Q: The target is a TPR repeat-containing protein from Shewanella sp. HN-41.

Target sequence: MFIKSEQFFDAKLALKELCHLSPRYLTKLAHLEFLTGDSLAAVNTYNEYLSQFGEDIHAWIALANVFIRLGAIESAQIALNYVLSVEPDNKQATTLLSSLS

Starting minibinder: PTLRELYEAVLEEIRRRVAARAGEFNSPAQRADFLASLERFIRDQFRIYEEEGPRQPPEYFAEQVAQAAATQLNVPIHYLARKRAQ

Predicted starting complex, target first:
């Protein structure tokens, strides 16, 4: 479902400006993009973040959820297996991965 | 360019990128399966765009799809880099 309102649009613009100051805001922008149905943009924003913070497993899990919504199941599985390679007892990744089989 | 031409261009680009990185896959079968999943992803995004009515210019949409598909190809590299660092 695509949700578009002036409030979400203004929030996205504000977050884009904040990302110029600190790349740590990229996950907030990506999450808002995901929530408003702009899942393709969310993939690209998470990738930009992870290119700088590739060890952030929370962001990998978030990206996997975006992949799932887009139907990119194989890519979601790869991201979740990466999470489990870093944190083998991660329950969220285990649960998501089992639901894709 | 037409939406059909943009779709074909995105497919050609992804095929080229997968071929250029063939050595990063464990087997030709694994590479073919992953490429098929990317092609399915691209096809589905273009179908949805056409069915739901365009919310953005088609050239911009096609660029976004191409970048999202390329991001999916990059996921294995992050995994391999992590394992090598361990």
């Amino acid at each position: 479902m695509f949700i578009k309102s002036e409030q979400f649009f203004d929030a996205k613009l504000a977050l884009k400006e904040l990302c110029h100051l600190s790349p740590r805001y990229l996950t907030k922008l990506a999450h808002l993009e995901f929530l408003t149905g702009d899942s393709l943009a969310a993939v690209n924003t998470y990738n930009e973040y992870l290119s700088q913070f590739g060890e952030d497993i929370h962001a990998w899990i978030a990206l996997a959820n975006v992949f799932i919504r887009l139907g990119a199941i194989e890519s979601a599985q790869i991201a979740l297996n990466y999470v489990l390679s870093v944190e083998p007892d991660n329950k969220q990744a285990t649960t998501l991965l089992s639901s894709l089989s | 360019p037409t939406l059909r031409e943009l779709y074909e261009a995105v497919l050609e680009e992804i095929r080229r990128r997968v071929a250029a990185r063939a050595g990063e896959f464990n087997s030709p079968a694994q590479r073919a399966d992953f490429l098929a999943s990317l092609e399915r992803f691209i096809r589905d995004q273009f179908r949805i765009y056409e069915e739901e009515g365009p919310r953005q210019p088609p050239e911009y949409f096609a660029e976004q799809v191409a970048q999202a598909a390329a991001t999916q190809l990059n996921v294995p590299i992050h995994y391999l880099a992590r394992k090598r660092a361990q």

All structures and binding outcomes here are computed, not measured.

What happens with V10→T + R82→H in the binder?

A: V10, in helix 1, has no lasting target contact, while R82, in helix 3, rests against target Y82 and V86. The modelled interface improves greatly, and this mutant becomes the running best. H82 keeps the Y82 contact and hydrogen-bonds to target S85. Binder H78 gains packing and a backbone hydrogen bond at target G54, though some packing on target L40 and V43 is lost. H82 looks responsible, but this pair alone cannot establish that.

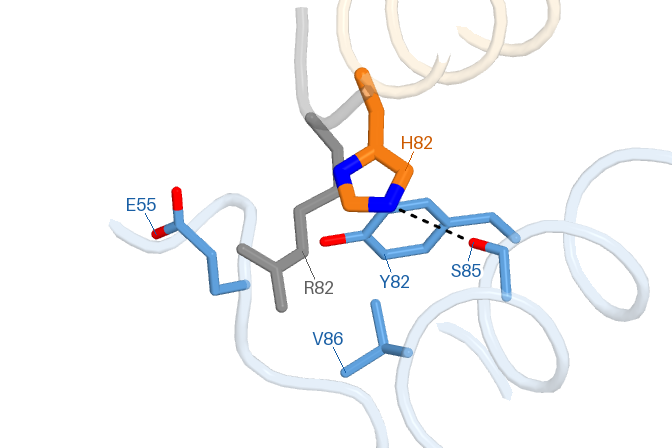
R82→H, with the old side chain gray, the new one orange, and target E55, Y82, S85 and V86 blue. Throughout, dashed lines are the polar contacts of just the one model drawn; the description keeps to bonds found in a majority of the models.

Q: With both swaps carried forward, what does T71→L do?

A: T71, in helix 3, lies against target V43 and N47 and hydrogen-bonds to N44. The swap is predicted to be very harmful. No reliable pose emerges, so there are no new contacts to read. Leucine lacks the hydroxyl and may be too bulky here.

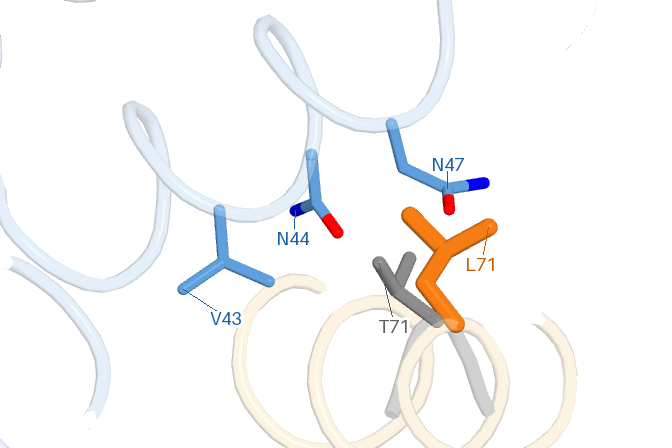
T71→L beside target V43, N44 and N47.

Q: And F61→L?

A: In the running best, F61 of helix 3 only grazes target L40. Leucine is predicted to be harmless, but brings no gain and is not kept. It grazes L40 too, suggesting that the aromatic ring adds little.

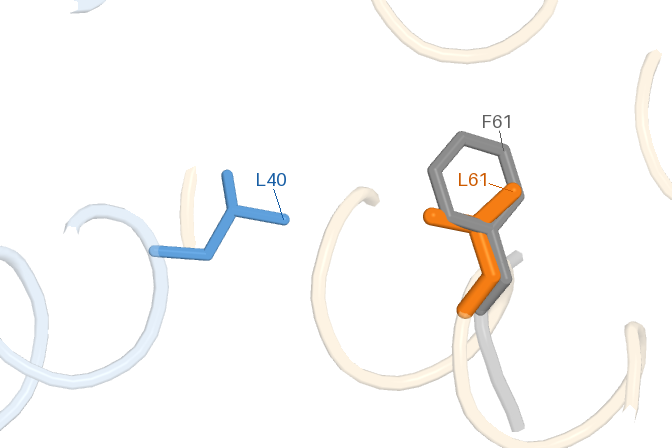
F61→L beside target L40.

Q: What about H82→R, which restores the starting residue?

A: H82 sits against target Y82 and hydrogen-bonds to S85. The modelled interface deteriorates sharply. Arginine finds no stable partner, and binder H78 loses its hold on target G54 and Y82. Because T10 is still present, this ties the earlier gain to H82, whose compact ring probably helps seat this end of helix 3.

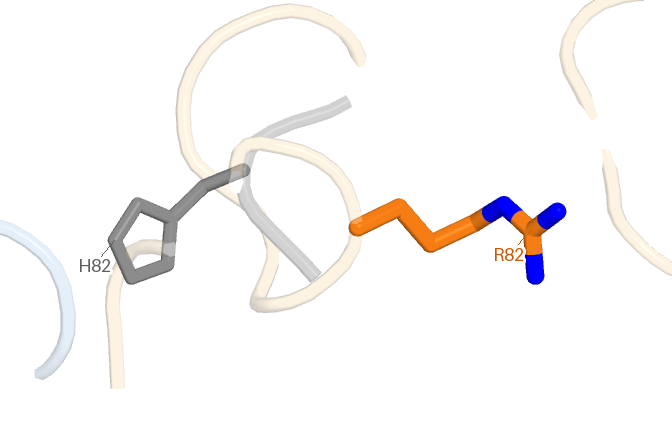
H82→R, with the old binder laid onto the new pose and no target residue near enough to draw.

Q: How does H78→I fare?

A: H78, a helical turn from H82, touches target G54, W60 and Y82 and hydrogen-bonds to the G54 backbone. Replacing it is predicted to be very harmful. Isoleucine retains only W60. The binder gains some contacts elsewhere but loses others with target N47, I78 and A79. A branched hydrocarbon apparently cannot stand in for a flat, hydrogen-bonding ring.

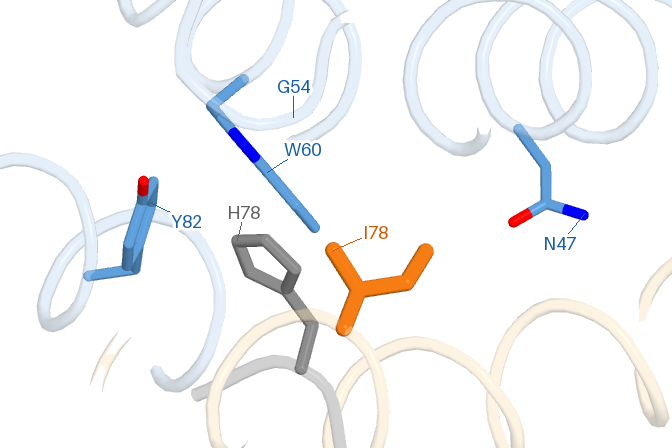
H78→I among target N47, G54, W60 and Y82.

Q: And a polar residue there, H78→Q?

A: The starting point is again histidine against target G54, W60 and Y82, and again the modelled interface deteriorates greatly. Glutamine makes no lasting contact, binder Y79 leaves target I78, and binder H82 loses its bond to target S85. With neither polarity nor hydrophobicity sufficient, the ring's shape probably matters.

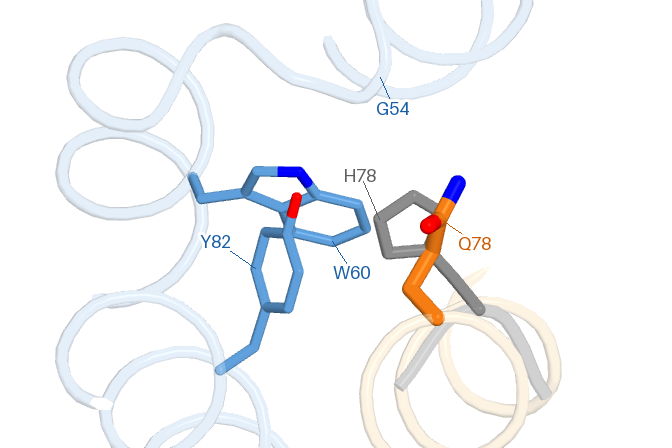
H78→Q with target G54, W60 and Y82.

Q: What comes of A68→G?

A: A68, in helix 3, lightly brushes target L40, V43 and N44. Removing its methyl group is predicted to be very harmful. Glycine brushes only V43. So small a contact change hardly explains the result, though glycine's flexibility may destabilize the helix.

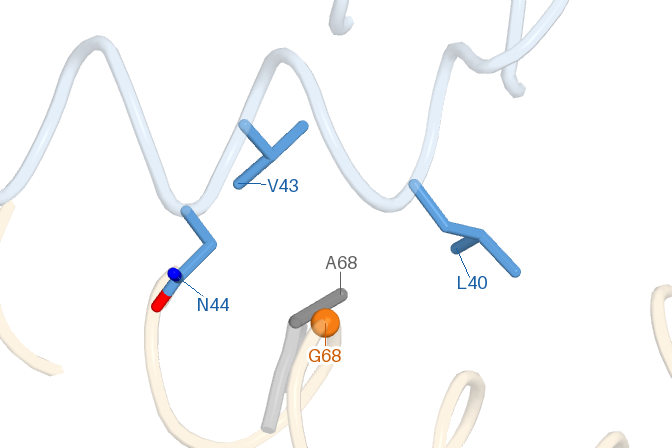
A68→G near target L40, V43 and N44.

Q: What does P76→K do?

A: P76, within helix 3, just reaches target I78. The swap is predicted to be helpful, and K76 joins T10 and H82 in the running best. Lysine packs against I78, binder F61 and A68 regain their packing on target L40 and V43, and binder S37 now hydrogen-bonds to target E74. Binder T71 and N74 lose hydrogen bonds to target N44 and N47. The benefit may come from lysine's long hydrocarbon stem, from removing a proline that strains the helix, or both.

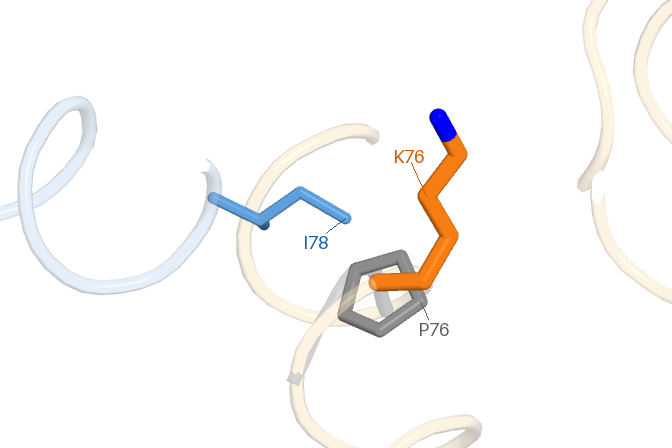
P76→K beside target I78.

Q: On that background, how about Q64→E + V65→L?

A: Both sit in helix 3, where Q64 leans on target L40 and V65 skims it. The modelled interface is essentially unchanged, so neither swap is kept. E64 touches target L40 and A41 and makes a backbone hydrogen bond to N44, while L65 settles against L40. Binder Q67 loses its own bond to N44, which may offset the additions.

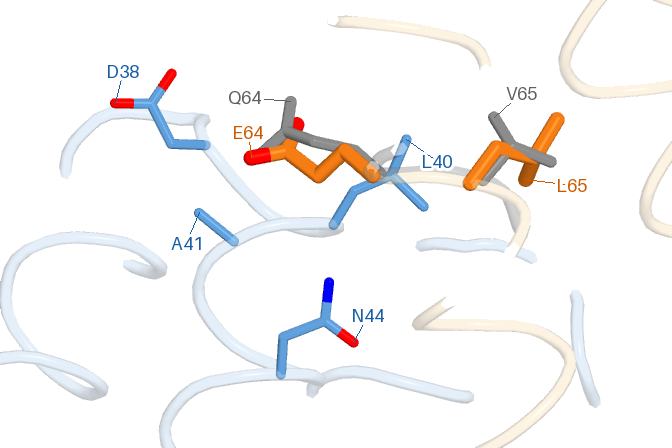
Q64→E + V65→L with target D38, L40, A41 and N44.

Q: And E12→A + A66→L?

A: Neither E12 in helix 1 nor A66 in helix 3 steadily touches the target. The pair is predicted to be harmless, and the running best stands. The new residues also stay out of the interface, which probably explains the indifference.

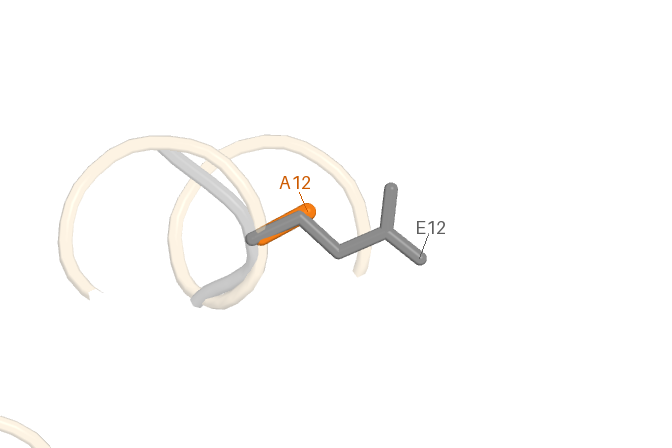
E12→A, with no target residue close enough to draw.

Q: What happens with F41→R + Y79→A?

A: F41, in helix 2, covers target L70 and A72, and Y79, in helix 3, lies across target I78, N81 and Y82. Together the swaps are predicted to be harmless, though they are not carried forward. The binder takes a different pose, with R41 forming a salt bridge to target E74 and A79 scarcely reaching Y82. The charge pair may compensate for lost packing, so this does not show that either ring is dispensable in the earlier pose.

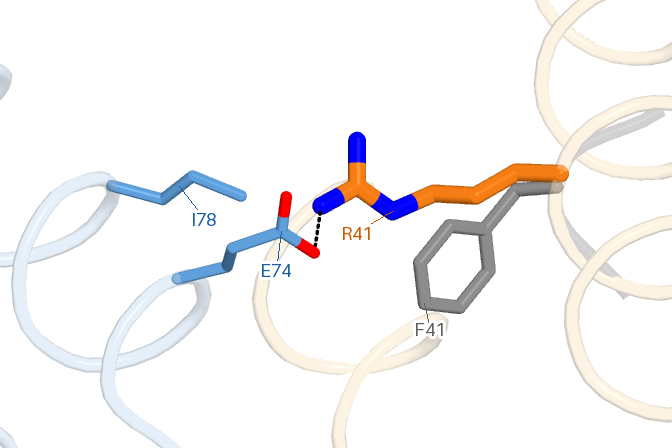
F41→R with target E74 and I78, the old binder laid onto the new pose.

Q: How does A68→W + T71→R turn out?

A: A68 nestles against target V43 and makes a backbone hydrogen bond to N44, while T71 meets V43 and N47. The modelled interface deteriorates severely, leaving no trustworthy pose. Two large side chains probably cannot fit where helix 3 runs so close to the target, although their effects cannot be separated.

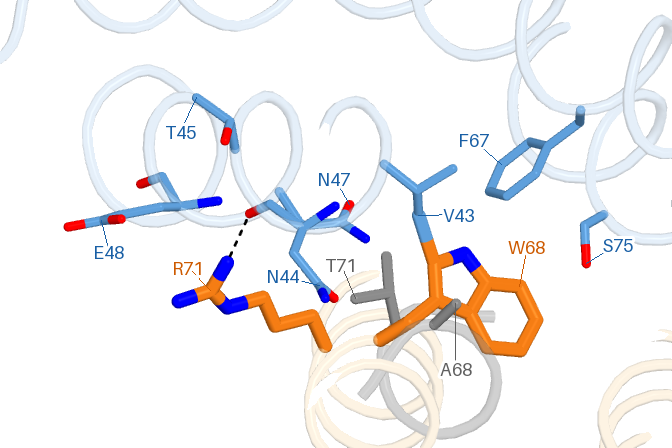
A68→W + T71→R amid target residues including V43, N44, N47 and F67.

Q: What about A68→H by itself?

A: This replaces the same alanine next to target V43 and N44, and it is predicted to be very harmful. Histidine reaches target L40, V43, F67 and L70, but binder F41 loses its contact with L70. The ring may be crowding its neighbours, so touching more residues need not mean fitting better. Taken with the glycine mutant, this suggests a need for something small that also favors a helix.

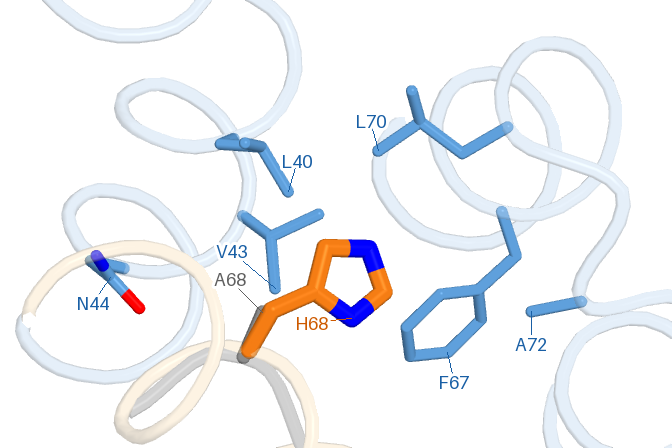
A68→H with target L40, V43, N44, F67, L70 and A72.

Q: And F41→S + Q64→N?

A: F41 contacts target L70 and A72, and Q64 contacts target L40. With both replaced, the modelled interface deteriorates greatly. N64 still meets L40, but S41 has no stable partner, and binder Q45 loses its hydrogen bond to the L70 backbone. Serine offers neither phenylalanine's packing nor arginine's salt bridge, making it the likelier cause, though no mutant isolates it.

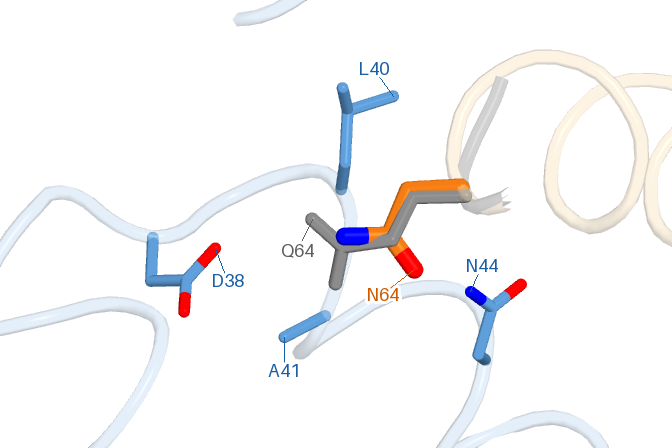
Q64→N near target D38, L40, A41 and N44.

Q: What is the effect of Q45→R + Y79→R?

A: Q45, in helix 2, hydrogen-bonds to the backbone of target L70, and Y79 spans target I78, N81 and Y82. The modelled interface holds about level, and the running best stays. R45 preserves the bond and adds packing on L70, R79 touches the same residues as the tyrosine, and binder Q67 loses its bond to target N44. Arginine's long stem and polar tip seem able to fill both roles.

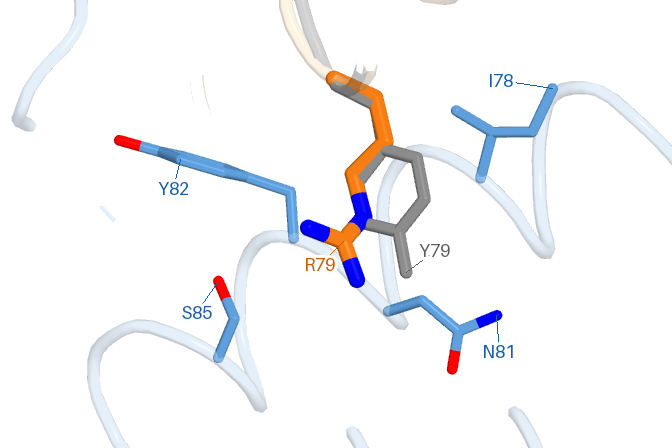
Y79→R with target I78, N81, Y82 and S85.

Q: How about F61→L + N74→S?

A: F61 now rests on target L40, and N74, also in helix 3, only grazes target N47. This mutant is predicted to be harmless, but is not kept. L61 makes faint contact with L40, S74 has no steady partner, and binder Q67 and A68 lose their hydrogen bonds to target N44. These contacts appear to be secondary.

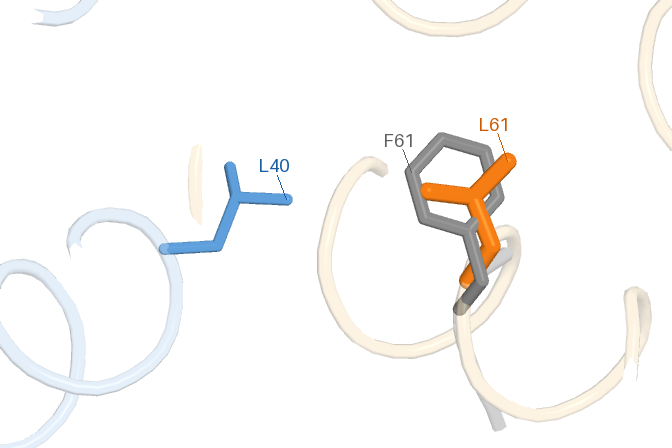
F61→L next to target L40.

Q: Which design is best overall?

A: The one carrying V10→T + P76→K + R82→H. Its modelled interface improves greatly on the start and is predicted with confidence.

Its sequence: PTLRELYEATLEEIRRRVAARAGEFNSPAQRADFLASLERFIRDQFRIYEEEGPRQPPEYFAEQVAQAAATQLNVKIHYLAHKRAQ

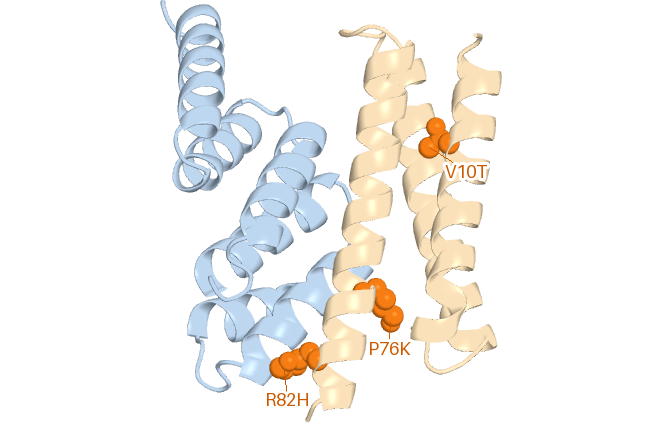
The whole final complex, with the target pale blue, the binder pale orange, and side chains that differ from the start as orange spheres.

Q: What does this target want from a binder?

A: The predictions favor an interface carried mainly by helix 3. Near its end they favor two histidines: H78 against target W60 and Y82, hydrogen-bonding to Y82 in the final design, and H82 against target Y82 with a bond to S85. At binder position 76, beside target I78, they prefer lysine to proline. Where the helix passes target V43, N44 and N47, they favor the small side chains of A68 and T71. Binder V75 sits among target W60, F67, I78 and A79, and binder Q72 bonds to target S75, though neither position is varied here.

Helix 2 adds F41 against target L70 and A72, with hydrogen bonds from binder S37 and Q45. Arginine at 41 is tolerated in a paired swap with a different pose. Binder positions 45, 61, 64, 65, 74 and 79 each accept at least one alternative, mostly in pairs, without predicted gain.

The predictions argue against glycine or bulky residues at binder position 68, leucine at 71, isoleucine or glutamine at 78, and arginine at 82. Less certainly, because each comes with another swap, they also disfavor arginine at 71 and serine at 41.